A histidine on a β-strand near the C-terminus was the landmark of this site on the chaperone NapD from Colwelliaceae. The starting antibody Fv met both its ring and its backbone.

Target sequence: MTSETTKQAEFHVASFVAQITPTCEDEFKDLITAIPGAEVHAISETGKIVFTIEATQQYIIGNYIDTIKSNTGLLTLAPVYHQYITEE

Starting Fv: VH: EVQLVQSGAEVKKPGSSVKVSCKASGGSFRFMTISWVRQAPGQGLEWMGAIVIIYDKTNYAQKFQGRVTITADESTSTAYMELSSLRSEDTAVYYCARIRGPSMWFGYWGQGTLVTVSS VL: NFMLTQPHSVSESPGKTVTISCTRSSGSFTKMPVQWYQQRPGSAPTTVIYENNKRPSGVPDRFSGSIDSSSNSASLTISGLKTEDEADYYCQSFDIDNPAQVFGGGTKLTVL

Predicted complex (target, then binder):
């Protein structure tokens, strides 16, 4: 087995609940929608946002979460779900 | 296929603690999300909490905050739920279940563990 | 913070159709969908409907799910009832605000 095929077999989906400063809601949604493989799914009546990130590698999700955590409007971020799928 | 196998039934006294195990097979444990759900005799399903294993992050139902601890051991592919300060109303079957999909549905369930709290 | 309310029991004859309701006190199933679980006596629950109206592999198509946004409710419908359908049925959805999973109180289906 050569190296070109092994690292691309994984597929990851993670879900998060974010609480954001009310004046930053649109900016935060724009941040999420700009991330490849990310999607805003729901916004609660109290302003919490549920979003997902899909990627071929777990560390890609981690890197995006580090970027999201640096957003000054973010108050809390809770992972609520992670799923891993292989082709094998 | 994923299988979840739980530890056996336990009889406990009030004021003590119980730790129920849930061993996963057939998948990559570190990437699972495991929930604990209980059911008292003749009653409905009650969610207790969950662990997102790769992030080592727990979410607990408010009712159990302070009494429940959910952990995971990747080396044995085993999740644990510990409930402290037991009372007779904690008598129930305790299930572990794996969350699936972005809608967070329970796709795989353990067989259940009966915990009886009696003096 | 929301509740899911189900009738305590329903009954119907074999071959007929039954509908079990699940009413959500706040929020909507279009944002956070409903799941339905069947639990036979002495067994762990199994999923019969997820994401409002989808069936896991192996669940027969006589099980169906729907939502009604005007009443903020979901329905599990079982057509062609069989005696093995006699079970408890639970609805479930996610509460973004806690975050937490929420179950309905359960409905006992009797097949007469």
């Amino acid at each position: 087995m050569t190296s070109e095929t092994t690292k691309q077999a994984e597929f990851h989906v993670a879900s998060f609940v974010a609480q954001i400063t009310p004046t930053c809601e649109d900016e935060f949604k724009d941040l999420i929608t700009a991330i490849p493989g990310a999607e805003v799914h729901a916004i609660s009546e109290t302003g919490k946002i549920v979003f997902t990130i899909e990627a071929t590698q777990q560390y890609i999700i981690g890197n995006y979460i580090d970027t999201i955590k640096s957003n000054t409007g973010l108050l809390t971020l809770a992972p609520v779900y992670h799923q891993y799928i292989t082709e094998e | 296929e994923v299988q979840l196998v739980q530890s056996g039934a336990e009889v406990k006294k009030p004021g003590s603690s119980v730790k129920v195990s849930c061993k996963a097979s057939g998948g990559s444990f570190r990437f699972m999300t495991i929930s604990w759900v209980r059911q008292a005799p003749g009653q409905g399903l009650e969610w207790m909490g969950a662990i997102v294993i790769i992030y080592d992050k727990t979410n607990y139902a408010q009712k159990f905050q302070g009494r429940v601890t959910i952990t995971a051991d990747e080396s044995t592919s085993t999740a644990y739920m510990e409930l402290s300060s037991l009372r007779s109303e904690d008598t129930a079957v305790y299930y572990c279940a794996r969350i699936r999909g972005p809608s967070m549905w329970f796709g795989y369930w353990g067989q259940g563990t009966l915990v009886t709290v009696s003096s | 913070n929301f509740m899911l309310t189900q009738p305590h029991s329903v009954s119907e004859s074999p071959g007929k159709t039954v509908t079990i309701s699940c009413t959500r006190s706040s929020g909507s199933f279009t944002k956070m969908p409903v799941q339905w679980y069947q639990q036979r006596p002495g067994s762990a629950p199994t999923t019969v409907i997820y994401e409002n109206n989808k069936r896991p592999s192996g669940v027969p198509d006589r099980f169906s799910g729907s939502i009604d946004s005007s009443s903020n409710s979901a329905s599990l419908t079982i057509s062609g009832l069989k005696t093995e359908d006699e079970a408890d049925y639970y609805c479930q959805s996610f509460d973004i605000d806690n975050p937490a999973q929420v179950f309905g109180g359960g409905t006992k289906l009797t097949v007469l």

The structures and every change in binding came from prediction, and none was measured. HC and LC mark the binder's heavy and light chains, each numbered sequentially rather than by an antibody scheme. Residues without a chain label belong to the target.

At the start, the HC loops covered the strand from P79 to Y84, with HC F31, HC I54 and HC Y55 gathered around that histidine, H82. The third LC loop lay against V17 and V80 and reached across to S44, T46, K48 and V50. Each step was made on the best design so far, the incumbent, and judged against it.

## Step 1: HC positions 52 and 99

Replacing V with K at HC position 52, together with I to F at HC position 99, weakened predicted binding. HC V52 had rested on V80 and Y81, and HC I99 on Y81. The variant could not be placed reliably. A charge on this hydrophobic patch or extra bulk beside Y81 could have been responsible, but the pair did not separate the two.

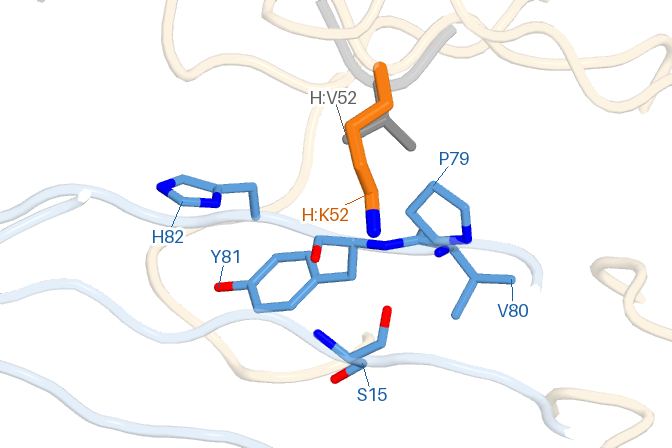
V to K at HC position 52 is overlaid on the earlier design's pose near V80 and Y81, with the old side chain gray, the new one orange and target residues blue. Here and below, any dashes link polar atoms that lie close in one sampled model; some don't hold up in repeat predictions, and the text doesn't count them.

## Step 2: HC position 31

The binder with F to I at HC position 31 was expected to bind less avidly than the incumbent. The phenyl ring had lain among H12, Q58, H82 and Y84. A β-branched side chain may have fitted poorly there, though no dependable model of the new complex emerged.

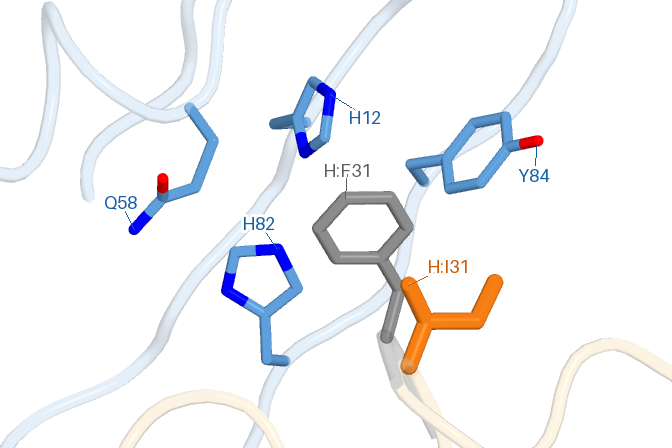
F to I at HC position 31 is shown among target H12, Q58, H82 and Y84.

## Step 3: HC positions 55 and 101

The variant with Y to F at HC position 55 and G to K at HC position 101 was predicted to bind far less avidly than the incumbent. HC Y55 had touched P79 and hydrogen-bonded to H82, while the backbone of HC G101 had bonded to Y81 and Q83. The new arrangement was uncertain. Either losing the hydroxyl or adding a long side chain where glycine approached so closely might have caused the drop.

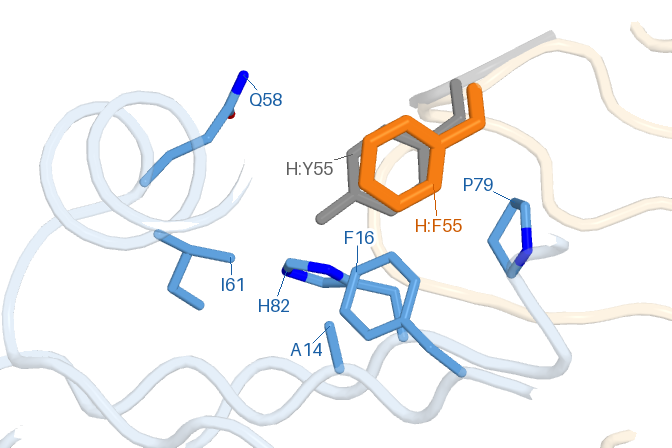
Y to F at HC position 55 is shown with target F16, P79 and H82.

## Step 4: HC position 52

Binding was modelled for V to Y at HC position 52, and the result was a large loss relative to the incumbent. Valine had sat against V80 and Y81, whereas the tyrosine variant found no convincing placement. The space over the strand was probably too tight for an aromatic ring.

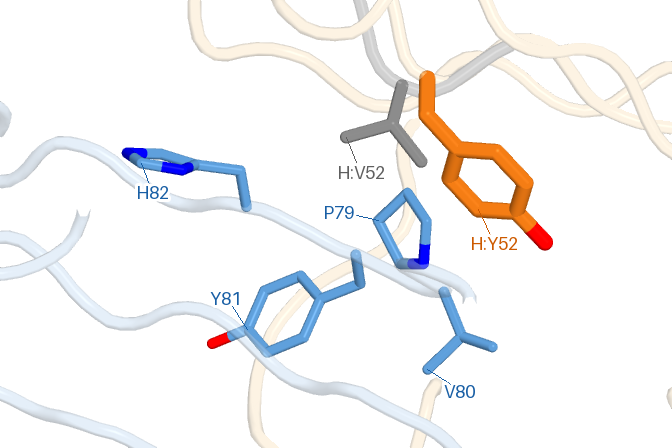
V to Y at HC position 52 appears beside target P79, V80, Y81 and H82.

## Step 5: HC position 31

The expected effect on affinity of F to D at HC position 31 was essentially none, and the incumbent stayed. Aspartate gave up H12 and Q58, kept touching H82 and Y84, and formed a hydrogen bond to H82, while HC Y55 lost its hold on that histidine. The new bond may have offset these losses, a trade unavailable to the isoleucine side chain.

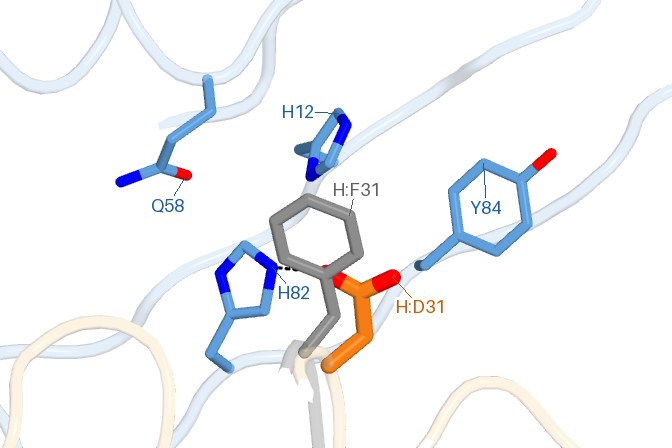
F to D at HC position 31 is drawn with target H12, Q58, H82 and Y84.

## Step 6: LC position 99

What P to I at LC position 99 did to predicted binding was strengthen it greatly. Proline had leaned on V80, and isoleucine settled against V17 instead. The larger aliphatic side chain plausibly suited this hydrophobic surface better, and removing proline may also have let the loop adjust. This variant became the incumbent.

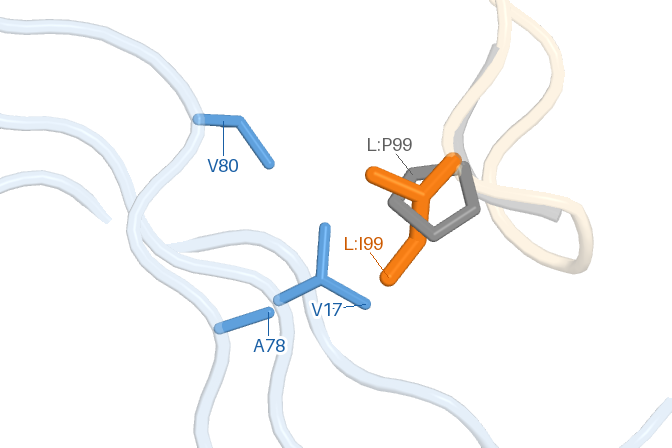
P to I at LC position 99 is shown near target V17, A78 and V80.

## Step 7: LC position 97

The binder with D to F at LC position 97 was expected to bind much less avidly than the incumbent. Aspartate had hydrogen-bonded to S44 and T46. Phenylalanine kept the backbone bond to K48 and spread over A42, I43, S44, K48 and V50, but could not replace those side-chain bonds. Nearby, LC K31 lost its bond to the I43 backbone, LC F94 left V17 and LC I96 left S44, although LC I99 gained V80. Broader packing apparently could not substitute for polar pairing at this hydroxyl-bearing patch.

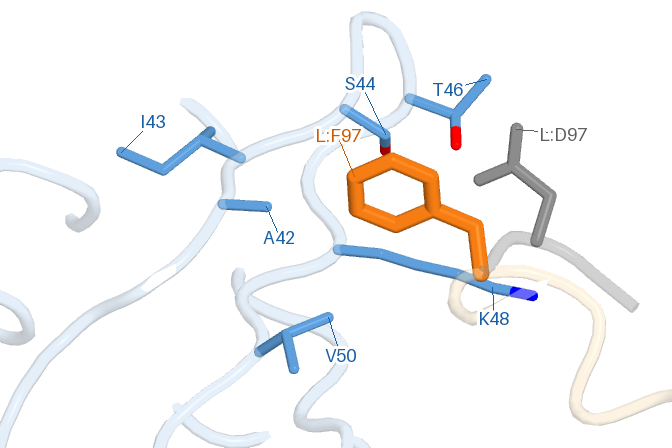
D to F at LC position 97 appears with target S44, T46, K48 and V50.

## Step 8: HC positions 52 and 55

The variant with V to N at HC position 52 and Y to D at HC position 55 was predicted to bind far less avidly than the incumbent. The original pair had covered the strand from P79 to H82, and the variant's contacts could not be established. Small polar groups probably covered that surface poorly, though each replacement's share remained unknown.

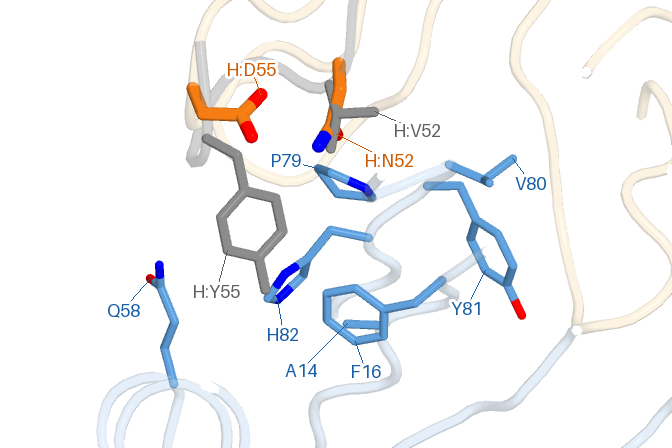
V to N at HC position 52 and Y to D at HC position 55 are shown along target P79 to H82.

## Step 9: HC position 57

Binding was computed for K to S at HC position 57, and the result was a gain over the incumbent. Both residues touched P79. Elsewhere, Y81 lost its contact with HC I99 and its hydrogen bond to the HC G101 backbone, so the contacts did not explain the improvement. A long, charged side chain may simply have been a burden here. The serine was carried forward.

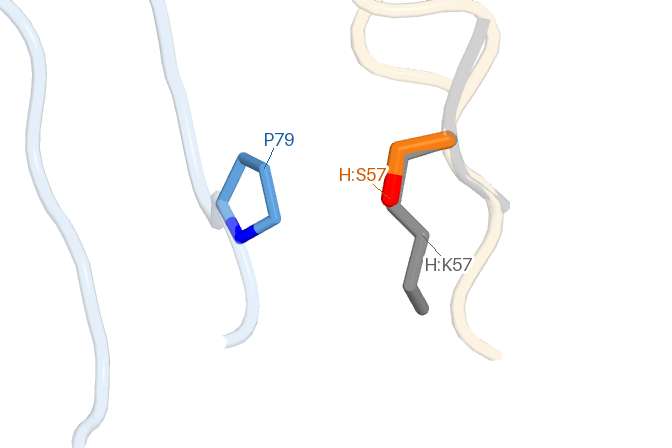
K to S at HC position 57 is drawn beside target P79.

## Step 10: HC position 54

The predicted effect on affinity of I to Q at HC position 54 was detrimental. Like isoleucine, glutamine lay against Q58 and H82, and it even added a hydrogen bond to Q58. That bond may not have repaid the cost of stripping water from a flexible amide and fixing it in place.

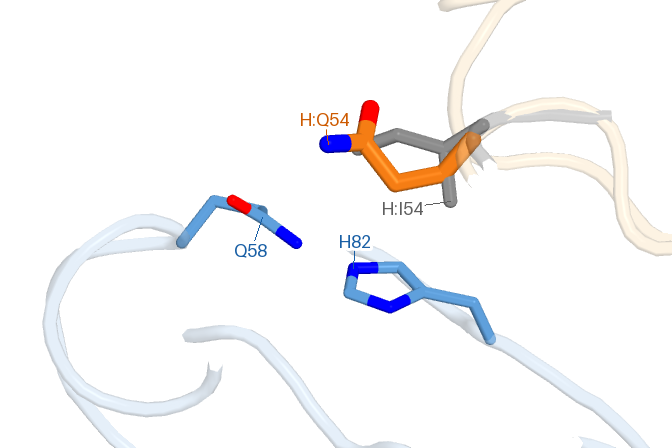
I to Q at HC position 54 is shown with target Q58 and H82.

## Step 11: HC position 33

The replacement T to L at HC position 33 sharply weakened modelled binding. Threonine had touched Y81 and hydrogen-bonded to the H82 backbone, while leucine kept only the Y81 contact. Bonds from HC N59 to the P79 backbone and from HC G101 to Q83 also disappeared. New contacts, including backbone bonds from HC G101 to Y81 and LC G27 to E45, did not compensate. The small hydroxyl side chain seemed to help align the HC with the strand.

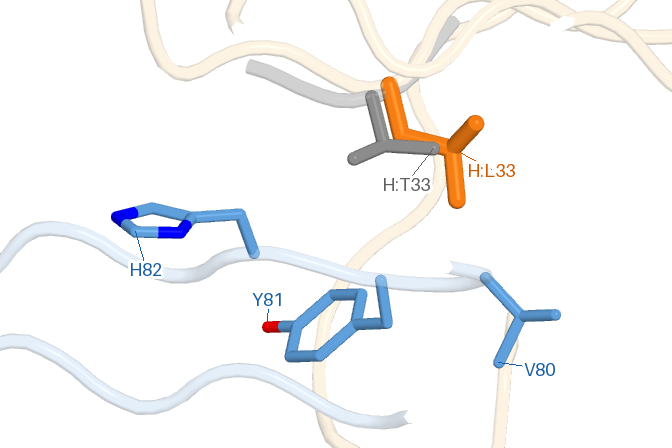
T to L at HC position 33 appears next to target V80, Y81 and H82.

## Step 12: HC position 98

The binder with R to K at HC position 98 was expected to bind about as avidly as the incumbent. Arginine had only grazed Q83, and lysine made no lasting target contact, though HC I99 returned to Y81. Keeping the charge at a marginal position presumably changed little. The replacement was not retained.

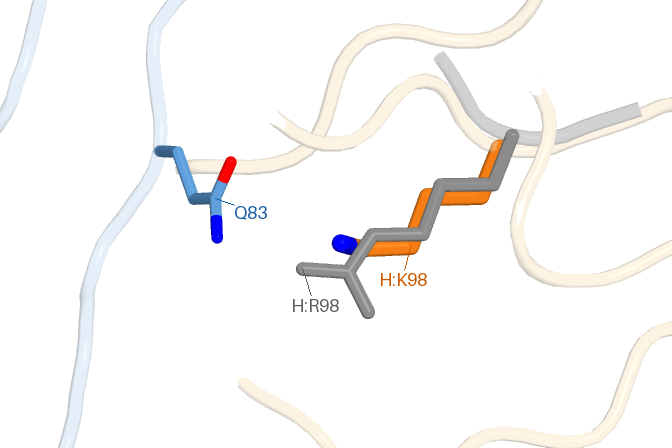
R to K at HC position 98 is drawn with target Q83.

## Step 13: HC position 100 and LC position 29

The variant with R to L at HC position 100 and F to I at LC position 29 was predicted to bind more avidly than the incumbent. Leucine rested against Q83, which arginine had merely brushed. Neither residue at LC position 29 touched the target consistently, but nearby LC K31 gained contact with A42. Closer packing on Q83, a shift in the LC loop, or both could have helped. The two replacements were carried forward together.

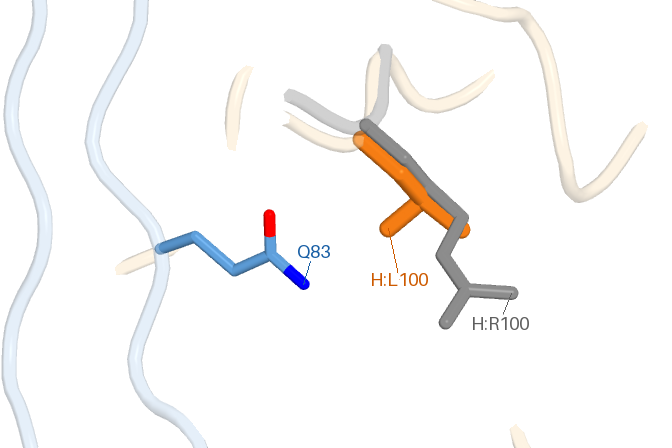
R to L at HC position 100 is shown beside target Q83.

## Step 14: HC position 55

Binding was modelled for Y to A at HC position 55, and the result was a steep loss relative to the incumbent. Tyrosine had contacted F16, P79 and H82 and hydrogen-bonded to the histidine, whereas alanine reached only P79. HC T33 also parted from Y81, HC L100 from Q83 and LC K31 from A42, although HC G101 regained its bond to Y81. This suggested that the tyrosine anchored the wider interface, without separating the roles of ring and hydroxyl.

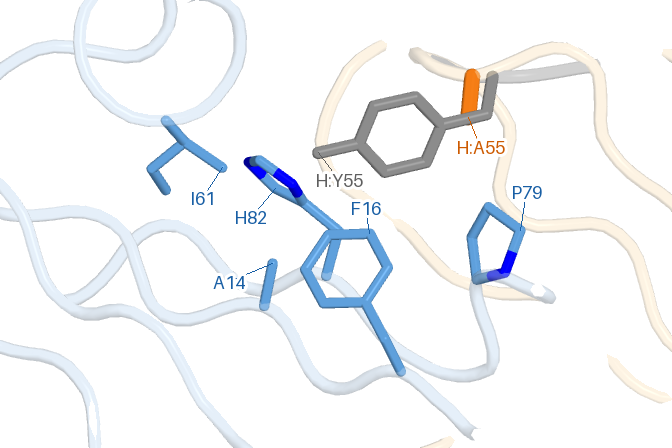
Y to A at HC position 55 appears among target A14, F16, I61, P79 and H82.

## Step 15: LC position 32

No appreciable effect on affinity was expected from M to L at LC position 32. Leucine sat against A42, which methionine had scarcely reached, and LC I96 also gained contact there. Extra packing on this small side chain seemed to be worth little, and the incumbent stayed.

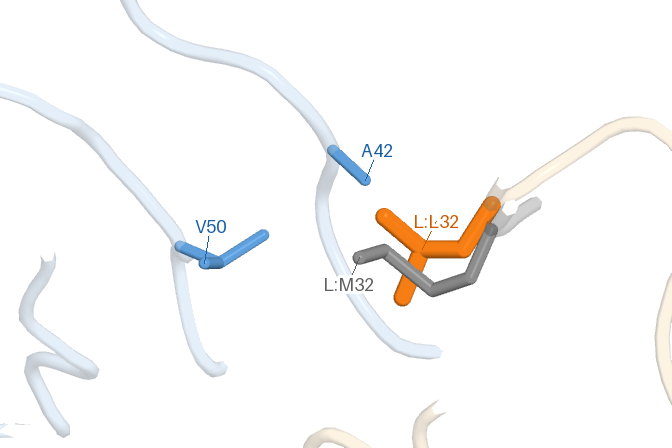
M to L at LC position 32 is shown near target A42 and V50.

## The best design and the site's preferences

The best design combined K to S at HC position 57, R to L at HC position 100, F to I at LC position 29 and P to I at LC position 99. Its predicted binding was far better than that of the starting Fv, and its interface was modelled with confidence.

Final Fv: VH: EVQLVQSGAEVKKPGSSVKVSCKASGGSFRFMTISWVRQAPGQGLEWMGAIVIIYDSTNYAQKFQGRVTITADESTSTAYMELSSLRSEDTAVYYCARILGPSMWFGYWGQGTLVTVSS VL: NFMLTQPHSVSESPGKTVTISCTRSSGSITKMPVQWYQQRPGSAPTTVIYENNKRPSGVPDRFSGSIDSSSNSASLTISGLKTEDEADYYCQSFDIDNIAQVFGGGTKLTVL

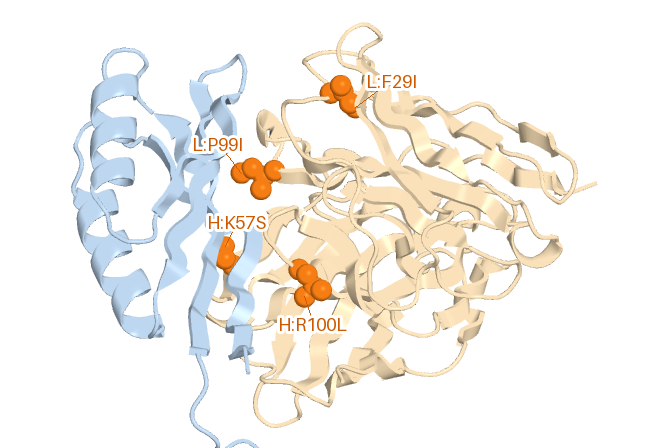
The whole final complex is shown with the target pale blue, the binder pale orange and the side chains that differ from the start as orange spheres.

Along the strand from P79 to Y84, the predictions favored tyrosine at HC position 55 and threonine at HC position 33 to engage H82, compact valine at HC position 52, and isoleucine over glutamine at HC position 54. Serine was preferred to lysine at HC position 57. HC position 31 accepted phenylalanine or a hydrogen-bonding aspartate more readily than isoleucine. Leucine at HC position 100 and glycine at HC position 101 appeared to suit Q83, though both were tested only in paired replacements.

On the LC side, the predictions favored aliphatic isoleucine at position 99 against V17 and aspartate at position 97 to bond with S44 and T46. They argued against aromatic bulk at HC position 52, against trimming HC Y55, and against exchanging the hydrogen bonds of HC T33 or LC D97 for larger hydrophobic side chains.